Researcher: The target is a DUF1918 domain-containing protein from Holothuria leucospilota, possibly just one domain of it: MDDYSSVKPGMLVAVHCEEKEGRPFIGEVVEKNDDGDIKVQWLKGSWKGIWRHWVVKKQKYTSHIPVKSLILWDFSLTSKGKLKAKTIVELKEKYEELDEQAKNC

The starting binder is a nanobody: QVQLVESGGGVVQPGRSLRLSCAASGSISRVGPMGWYRQAPGKQRELVASIGRSGRYTNYADSVKGRFTISRDNSKNTMYLQMNSLKPEDTAVYYCYARVYFIYSEDDVDEYIYWGQGTQVTVSS

The predicted pose of the binder on its target:
Amino acid sequence: MDDYSSVKPGMLVAVHCEEKEGRPFIGEVVEKNDDGDIKVQWLKGSWKGIWRHWVVKKQKYTSHIPVKSLILWDFSLTSKGKLKAKTIVELKEKYEELDEQAKNC
Amino acid sequence: QVQLVESGGGVVQPGRSLRLSCAASGSISRVGPMGWYRQAPGKQRELVASIGRSGRYTNYADSVKGRFTISRDNSKNTMYLQMNSLKPEDTAVYYCYARVYFIYSEDDVDEYIYWGQGTQVTVSS
């Protein structure tokens, strides 16, 4: 049971992607609509690297996504802009659980 | 150093039950996914069951579905395999494994896979 009502602008969120790219998909919530969609500004980084807002042709890279696609929210980066170790563990465990569920189907 | 210790193996008649345990010990930040493999003489090691950290997501080999149940108690870093309706073809050495995380600082973490030494399960009349 997931309570998406707690998702608010300014929060960092992580999104599940079925494609294996070797890094998590992380964004910052810019806008939350009543229709179950959110606008996120994507970050670019890696599991142990520095995360920065993703800019394409001098514009912030944003998307509208369903809030139900979120696997984690309301976490923060370290002062150096890296994922916290506890966040890395939690994300890896959530990805593994989702992969195991797909196998059982 | 982390050690996984299996227990609960033995010799039983067909149709009976056994309960295996696997306890992780040592200086551990977090035990993640865990599971059981088995290897019968002359066969390749095969996955029997696995379980995620939350205990909500489990996976079973087709040959044991409905007979075996995996569970875990995170307060003891221990995983269990309840094996019901045992058959001679379940005879094997059962090995537990766990992914273990080591958190060294706010942004420094490692992960490793550990294996137990194995426990023998023999099902024969």

Where do they meet?

Modeller: Mainly along a helical stretch of the target, where A85, I88 and V89 form a nonpolar patch, followed by K92 and the acidic E93, E96 and E97. Nearby loops contribute K48, T78, K80, K82 and K84. The binder's CDR1 and CDR2 face the acidic end, while CDR3 runs from there across the patch to the loops. Numbering is sequential along each chain, with no antibody scheme. All the structures and outcomes here are computed predictions, and none is an experimental measurement.

Researcher: How does R30L/Y101Q compare with the starting binder?

Modeller: It ranks far lower. Originally, R30 in CDR1 forms a salt bridge with the target's E93, and Y101 in CDR3 rests against target V89 and E93. The candidate gives up both the charge and the aromatic ring, and has no reliable pose. This pair alone cannot show which loss matters.

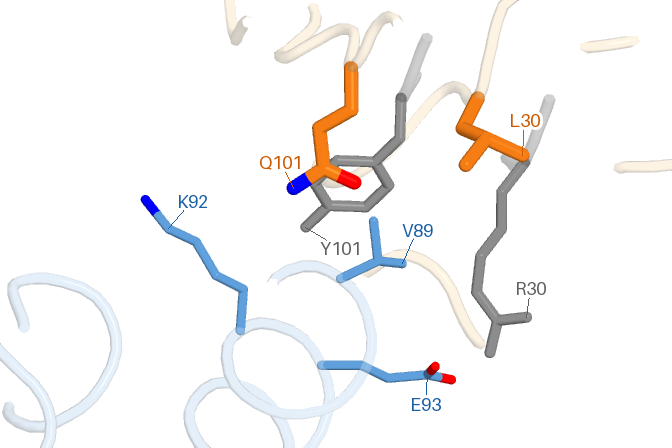
Y101Q and R30L near target V89, K92 and E93, with old side chains in gray, new ones in orange and target residues in blue. Throughout, dashed lines are the polar contacts of just the one model drawn; the text counts only contacts that most of the models share.

Researcher: What about P33K, in CDR1?

Modeller: That ranks higher and becomes the running best. Proline lies against the target's E96, whereas lysine reaches a salt bridge with target E100. Binder Y101 also gains contact with target K92. A positive charge plausibly suits this acidic stretch, even though it comes close to the target's own K103.

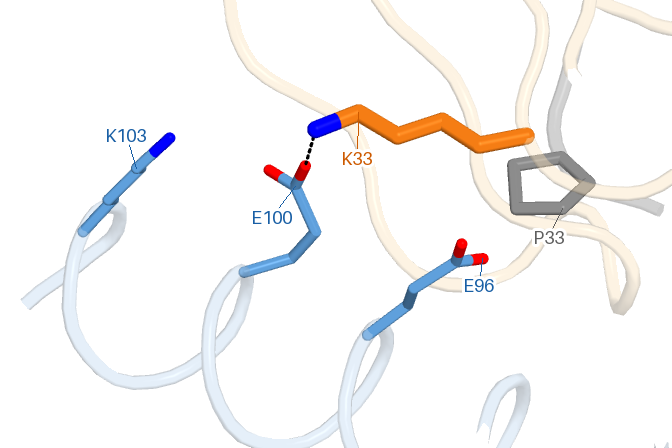
P33K with target E96, E100 and K103.

Researcher: With K33 in place, what does Y101V/D110R do?

Modeller: The modelled interaction gets much weaker. Valine still touches target V89 but no longer reaches K92. At CDR3 position 110, aspartate pairs with target K48, while arginine finds no stable partner. Binder T58 also loses a backbone hydrogen bond to target N104. Either the smaller side chain or the charge reversal could be responsible.

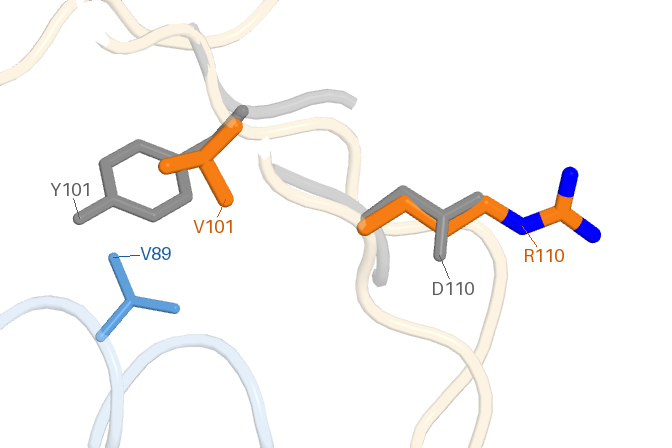
Y101V and D110R with target V89, the old binder superimposed on the new pose.

Researcher: And Y101H/D108S, both in CDR3?

Modeller: This candidate ranks worse. Histidine keeps tyrosine's contacts with target V89 and K92, and position 108 only grazes target A85 as either residue. Binder E111 stops packing against target K92, while binder R99 gains packing on target E96. A smaller, more polar ring may cover the helix less well, but the contacts don't settle it.

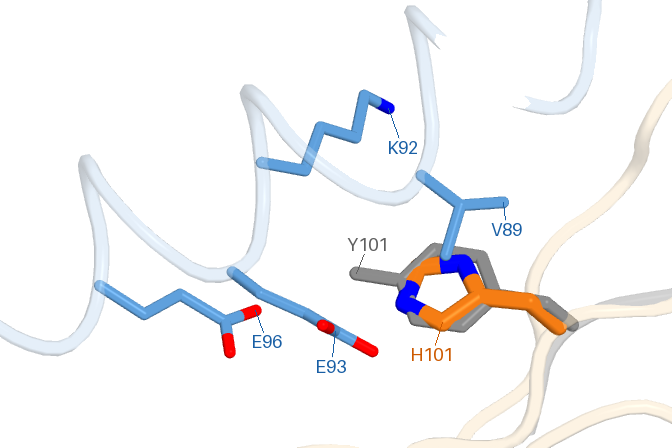
Y101H with target V89, K92, E93 and E96.

Researcher: Does I103L change anything?

Modeller: It ranks about the same, so I103 stays. In CDR3, isoleucine touches target A85, and leucine extends to K86 and V89, while binder R30 loses its contact with V89. Either hydrophobic shape seems acceptable on this patch.

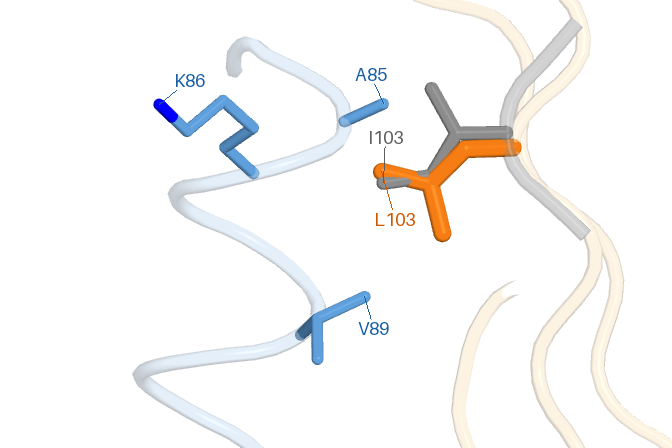
I103L with target A85, K86 and V89.

Researcher: How does S54K/R99H fare?

Modeller: It ranks lower. S54 in CDR2 hydrogen-bonds to target E97, which lysine hardly reaches. R99 in CDR3 forms a salt bridge with target E96, which the shorter, mostly neutral histidine only brushes. Binder E111 also ends up near the like-charged E96. The loss of these polar links is a plausible cause, though the mutations aren't separated.

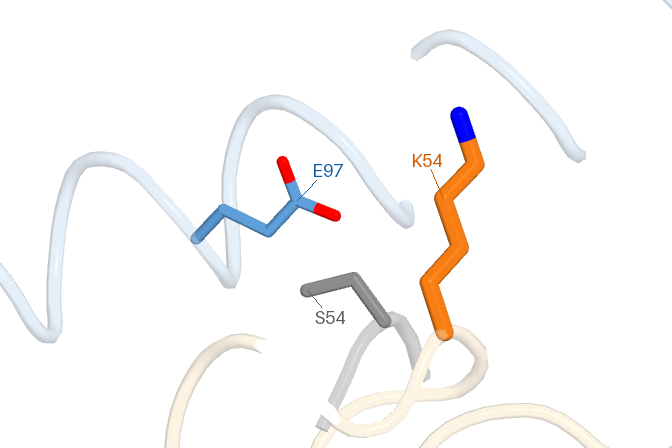
S54K with target E97.

Researcher: What happens with Y101N/S105L?

Modeller: The ranking falls a long way, and no dependable pose emerges. Beforehand, Y101 covers target V89 and K92, while its CDR3 neighbour S105 scarcely meets target A85. Losing the large ring for a small amide is the likelier problem, although leucine may contribute.

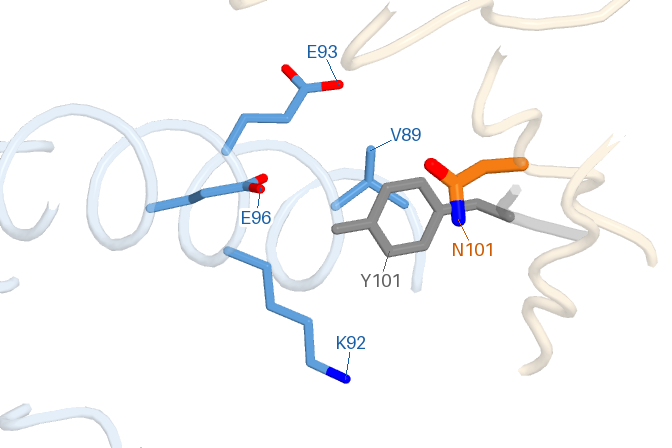
Y101N with target V89, K92, E93 and E96.

Researcher: What about R30N/V109P?

Modeller: The modelled interaction gets weaker. Asparagine gives up arginine's packing on target V89 and its salt bridge with E93. In CDR3, proline keeps valine's contacts with target A85 and I88 and adds V89, but the backbone hydrogen bond to target K48 disappears. K48 also switches its salt bridge from binder D110 to D108. Proline may reshape the loop, though its effect isn't isolated.

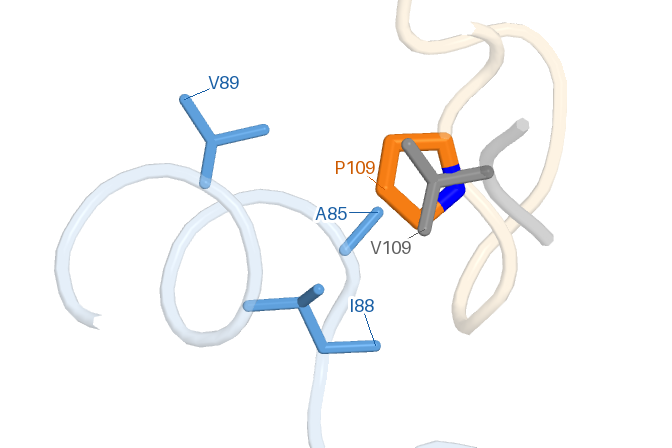
V109P with target A85, I88 and V89.

Researcher: And R30L/D107E?

Modeller: It ranks better, and both mutations join the running best. Leucine keeps the contact with target V89 while dropping the salt bridge to E93. Binder K33 and Y101 now hydrogen-bond to E93, and K33 also pairs with target E96. In CDR3, D107 only lies against target K82, but the longer glutamate adds a hydrogen bond to T78 and a salt bridge with K80. The credit can't be divided, but L30 is evidently tolerated here, which points toward Y101Q in the earlier pairing.

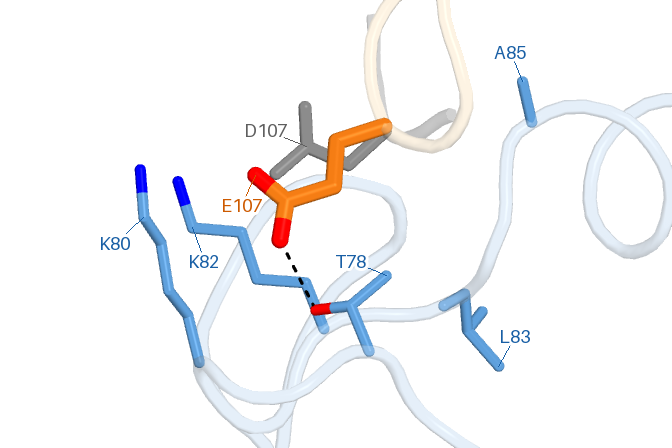
D107E with target T78, K80, K82, L83 and A85.

Researcher: From there, what does S54E do?

Modeller: The ranking is essentially unchanged, and serine stays. Its hydrogen bonds to target E97 vanish, as does one from the backbone of binder R53, and glutamate makes no lasting contact. Binder I103 also loses some packing. The contacts don't explain why this costs so little, but they suggest the serine's bonds are dispensable.

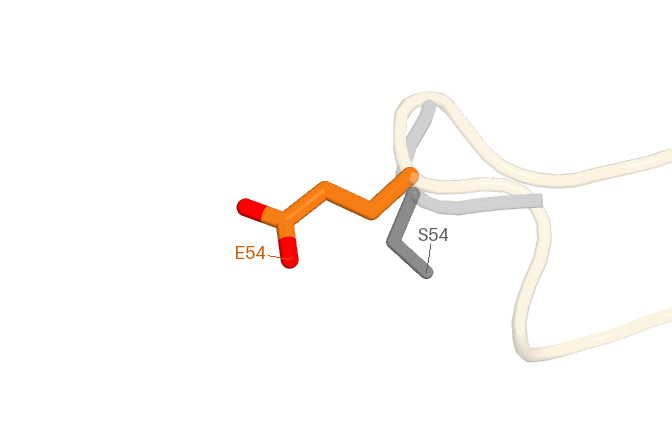
S54E, with the old binder superimposed on the new pose and no target residue near enough to draw.

Researcher: How about Y57K/D110E?

Modeller: The modelled interaction gets stronger, making this the running best. In CDR2, tyrosine lies against target E97 and Q101, and lysine keeps only E97. Glutamate at 110 loses aspartate's salt bridge with target K48, and binder K33 loses its own with target E100. These losses don't account for the gain. Extra positive charge near the acidic helix might help, but neither mutation appears alone.

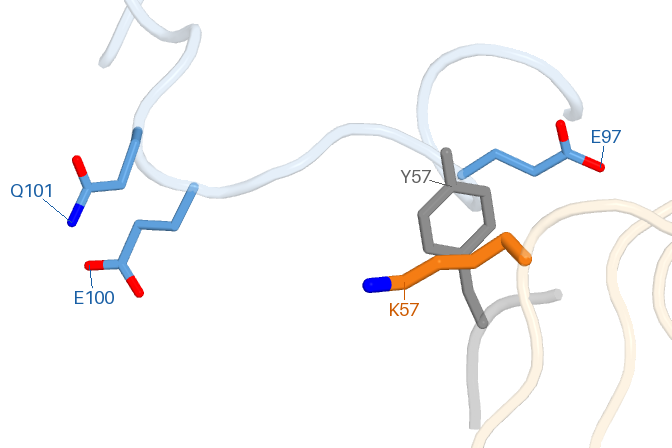
Y57K with target E97, E100 and Q101.

Researcher: What does R53Y do in CDR2?

Modeller: It ranks level with the running best, which keeps R53. Both residues rest on target E93 and hydrogen-bond to E97 through the backbone. Neither contact needs a charge, which may explain the tolerance.

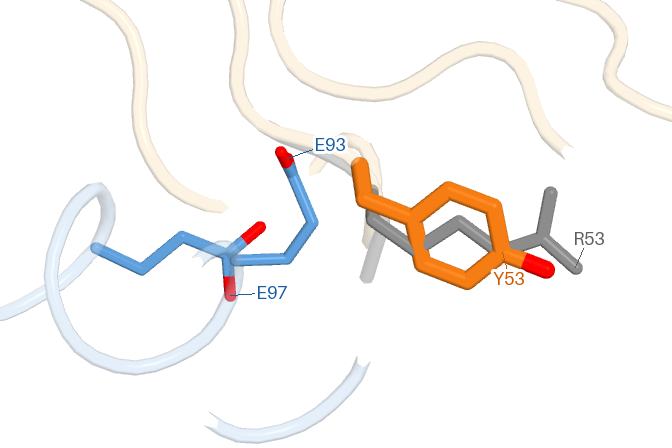
R53Y with target E93 and E97.

Researcher: And Y101L on its own?

Modeller: It ranks far worse, with no trustworthy pose. In the running best, tyrosine spans target V89, K92 and E93 and hydrogen-bonds to E93. This single mutation shows that hydrophobicity alone is insufficient. Together with the other replacements, it suggests that the position needs a broad ring, perhaps with its hydroxyl too.

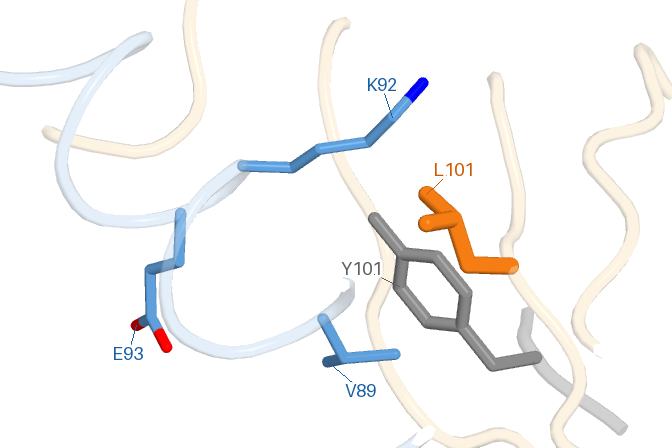
Y101L with target V89, K92 and E93.

Researcher: What comes of I103R/E111Q?

Modeller: A much weaker modelled interaction. Isoleucine at this point covers target A85, K86 and V89, while arginine touches only A85. In CDR3, glutamine still rests on target K92 but cannot keep glutamate's salt bridge. Binder R53 and S54 also lose their hydrogen bonds to target E97, and new salt bridges elsewhere don't compensate. A charge on the nonpolar patch and a lost ion pair could both hurt.

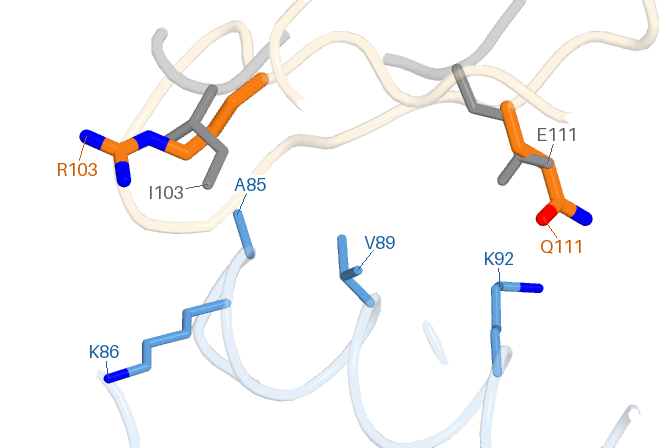
I103R and E111Q with target A85, K86, V89 and K92.

Researcher: How does R99N/D108F rank?

Modeller: Lower than the running best. Arginine bridges target E93 and E96, whereas asparagine only skims E93. Phenylalanine, like aspartate before it, hardly meets target A85. Binder K57 gains a salt bridge with target D99, but the missing arginine probably outweighs it, with the caveat that F108 isn't assessed alone.

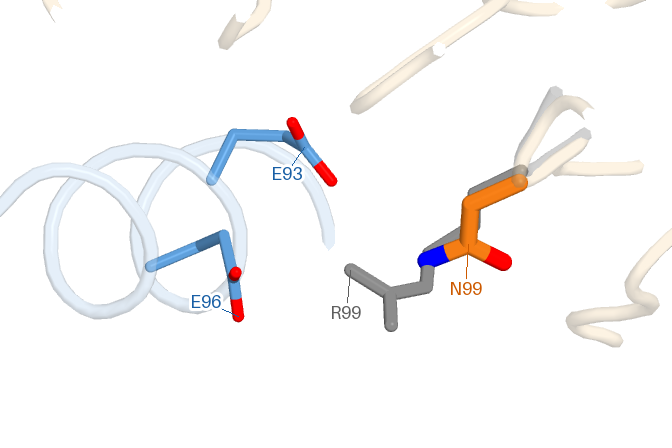
R99N with target E93 and E96.

Researcher: What about S105N?

Modeller: There is no real difference in rank, so serine remains. Both small polar residues sit at the fringe of target A85, apparently with little to gain or lose.

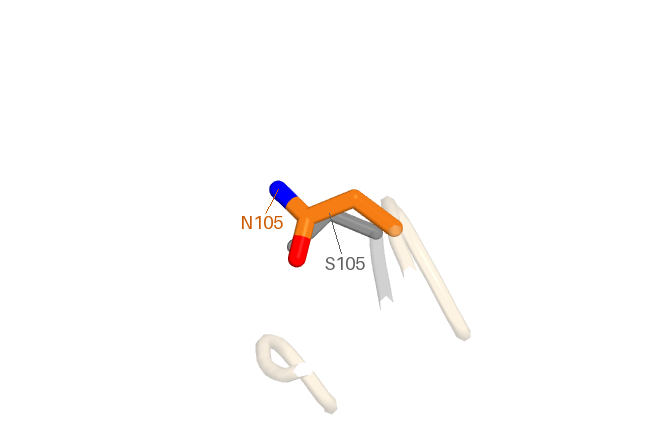
S105N, with no target residue near enough to draw.

Researcher: And G55I/R99K?

Modeller: That ranks worse. Lysine keeps the salt bridge to target E96 but loses the one to E93. In CDR2, glycine barely reaches target E97, while isoleucine packs against it and adds a backbone hydrogen bond. However, binder R53 and S54 each lose a hydrogen bond to E97. Arginine's broader charged group may be better at spanning the glutamates, or replacing glycine may disturb the loop.

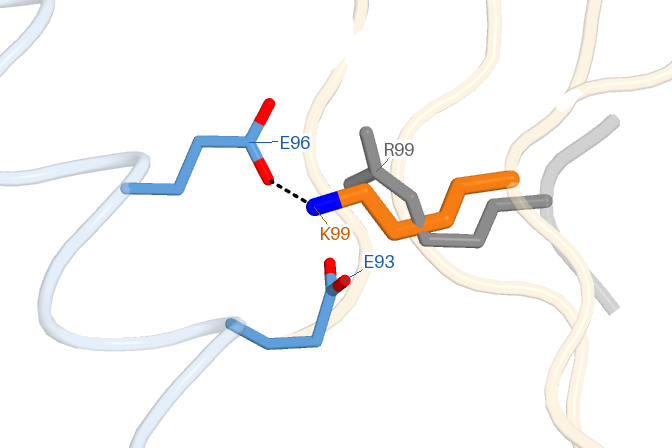
R99K with target E93 and E96.

Researcher: Which design is best overall?

Modeller: The one carrying R30L/P33K/Y57K/D107E/D110E. It ranks far higher than the start, and its predicted interface is moderately confident. Its sequence is: QVQLVESGGGVVQPGRSLRLSCAASGSISLVGKMGWYRQAPGKQRELVASIGRSGRKTNYADSVKGRFTISRDNSKNTMYLQMNSLKPEDTAVYYCYARVYFIYSEEDVEEYIYWGQGTQVTVSS

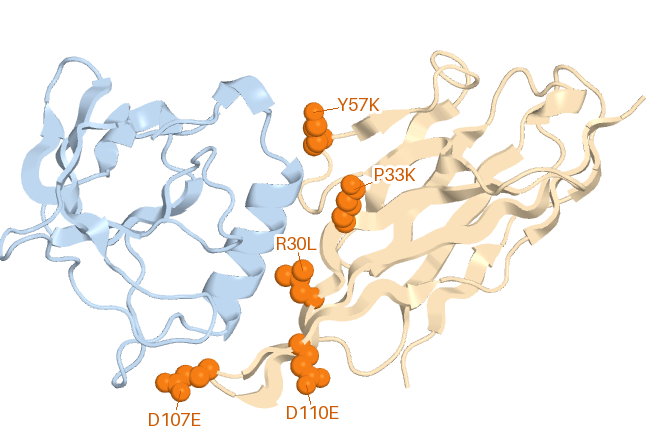
The whole final complex, with the target in pale blue, the binder in pale orange and side chains that differ from the start as orange spheres.

Researcher: So what does this target want from a binder?

Modeller: The predictions favor tyrosine at binder position 101 most clearly, lying across target V89, K92 and E93. Beside it, they favor hydrophobic residues on the target's A85, I88 and V89 patch: isoleucine or leucine at 103, and valine at 109, whose backbone also bonds to target K48. L30 fits at the edge.

Facing the target's acidic stretch, they favor lysine at binder 33 and arginine at 99, and possibly lysine at 57. Toward the basic side, the best design places binder E106 against target K84, E107 by T78 and K82, and E111 on K92. Binder positions 53, 54 and 105 tolerate some change.

Above all, the predictions argue against replacing Y101. Less certainly, because the evidence comes from paired mutations, they disfavor replacing R99, placing arginine at 103 or 110, neutralizing E111 and putting proline at 109.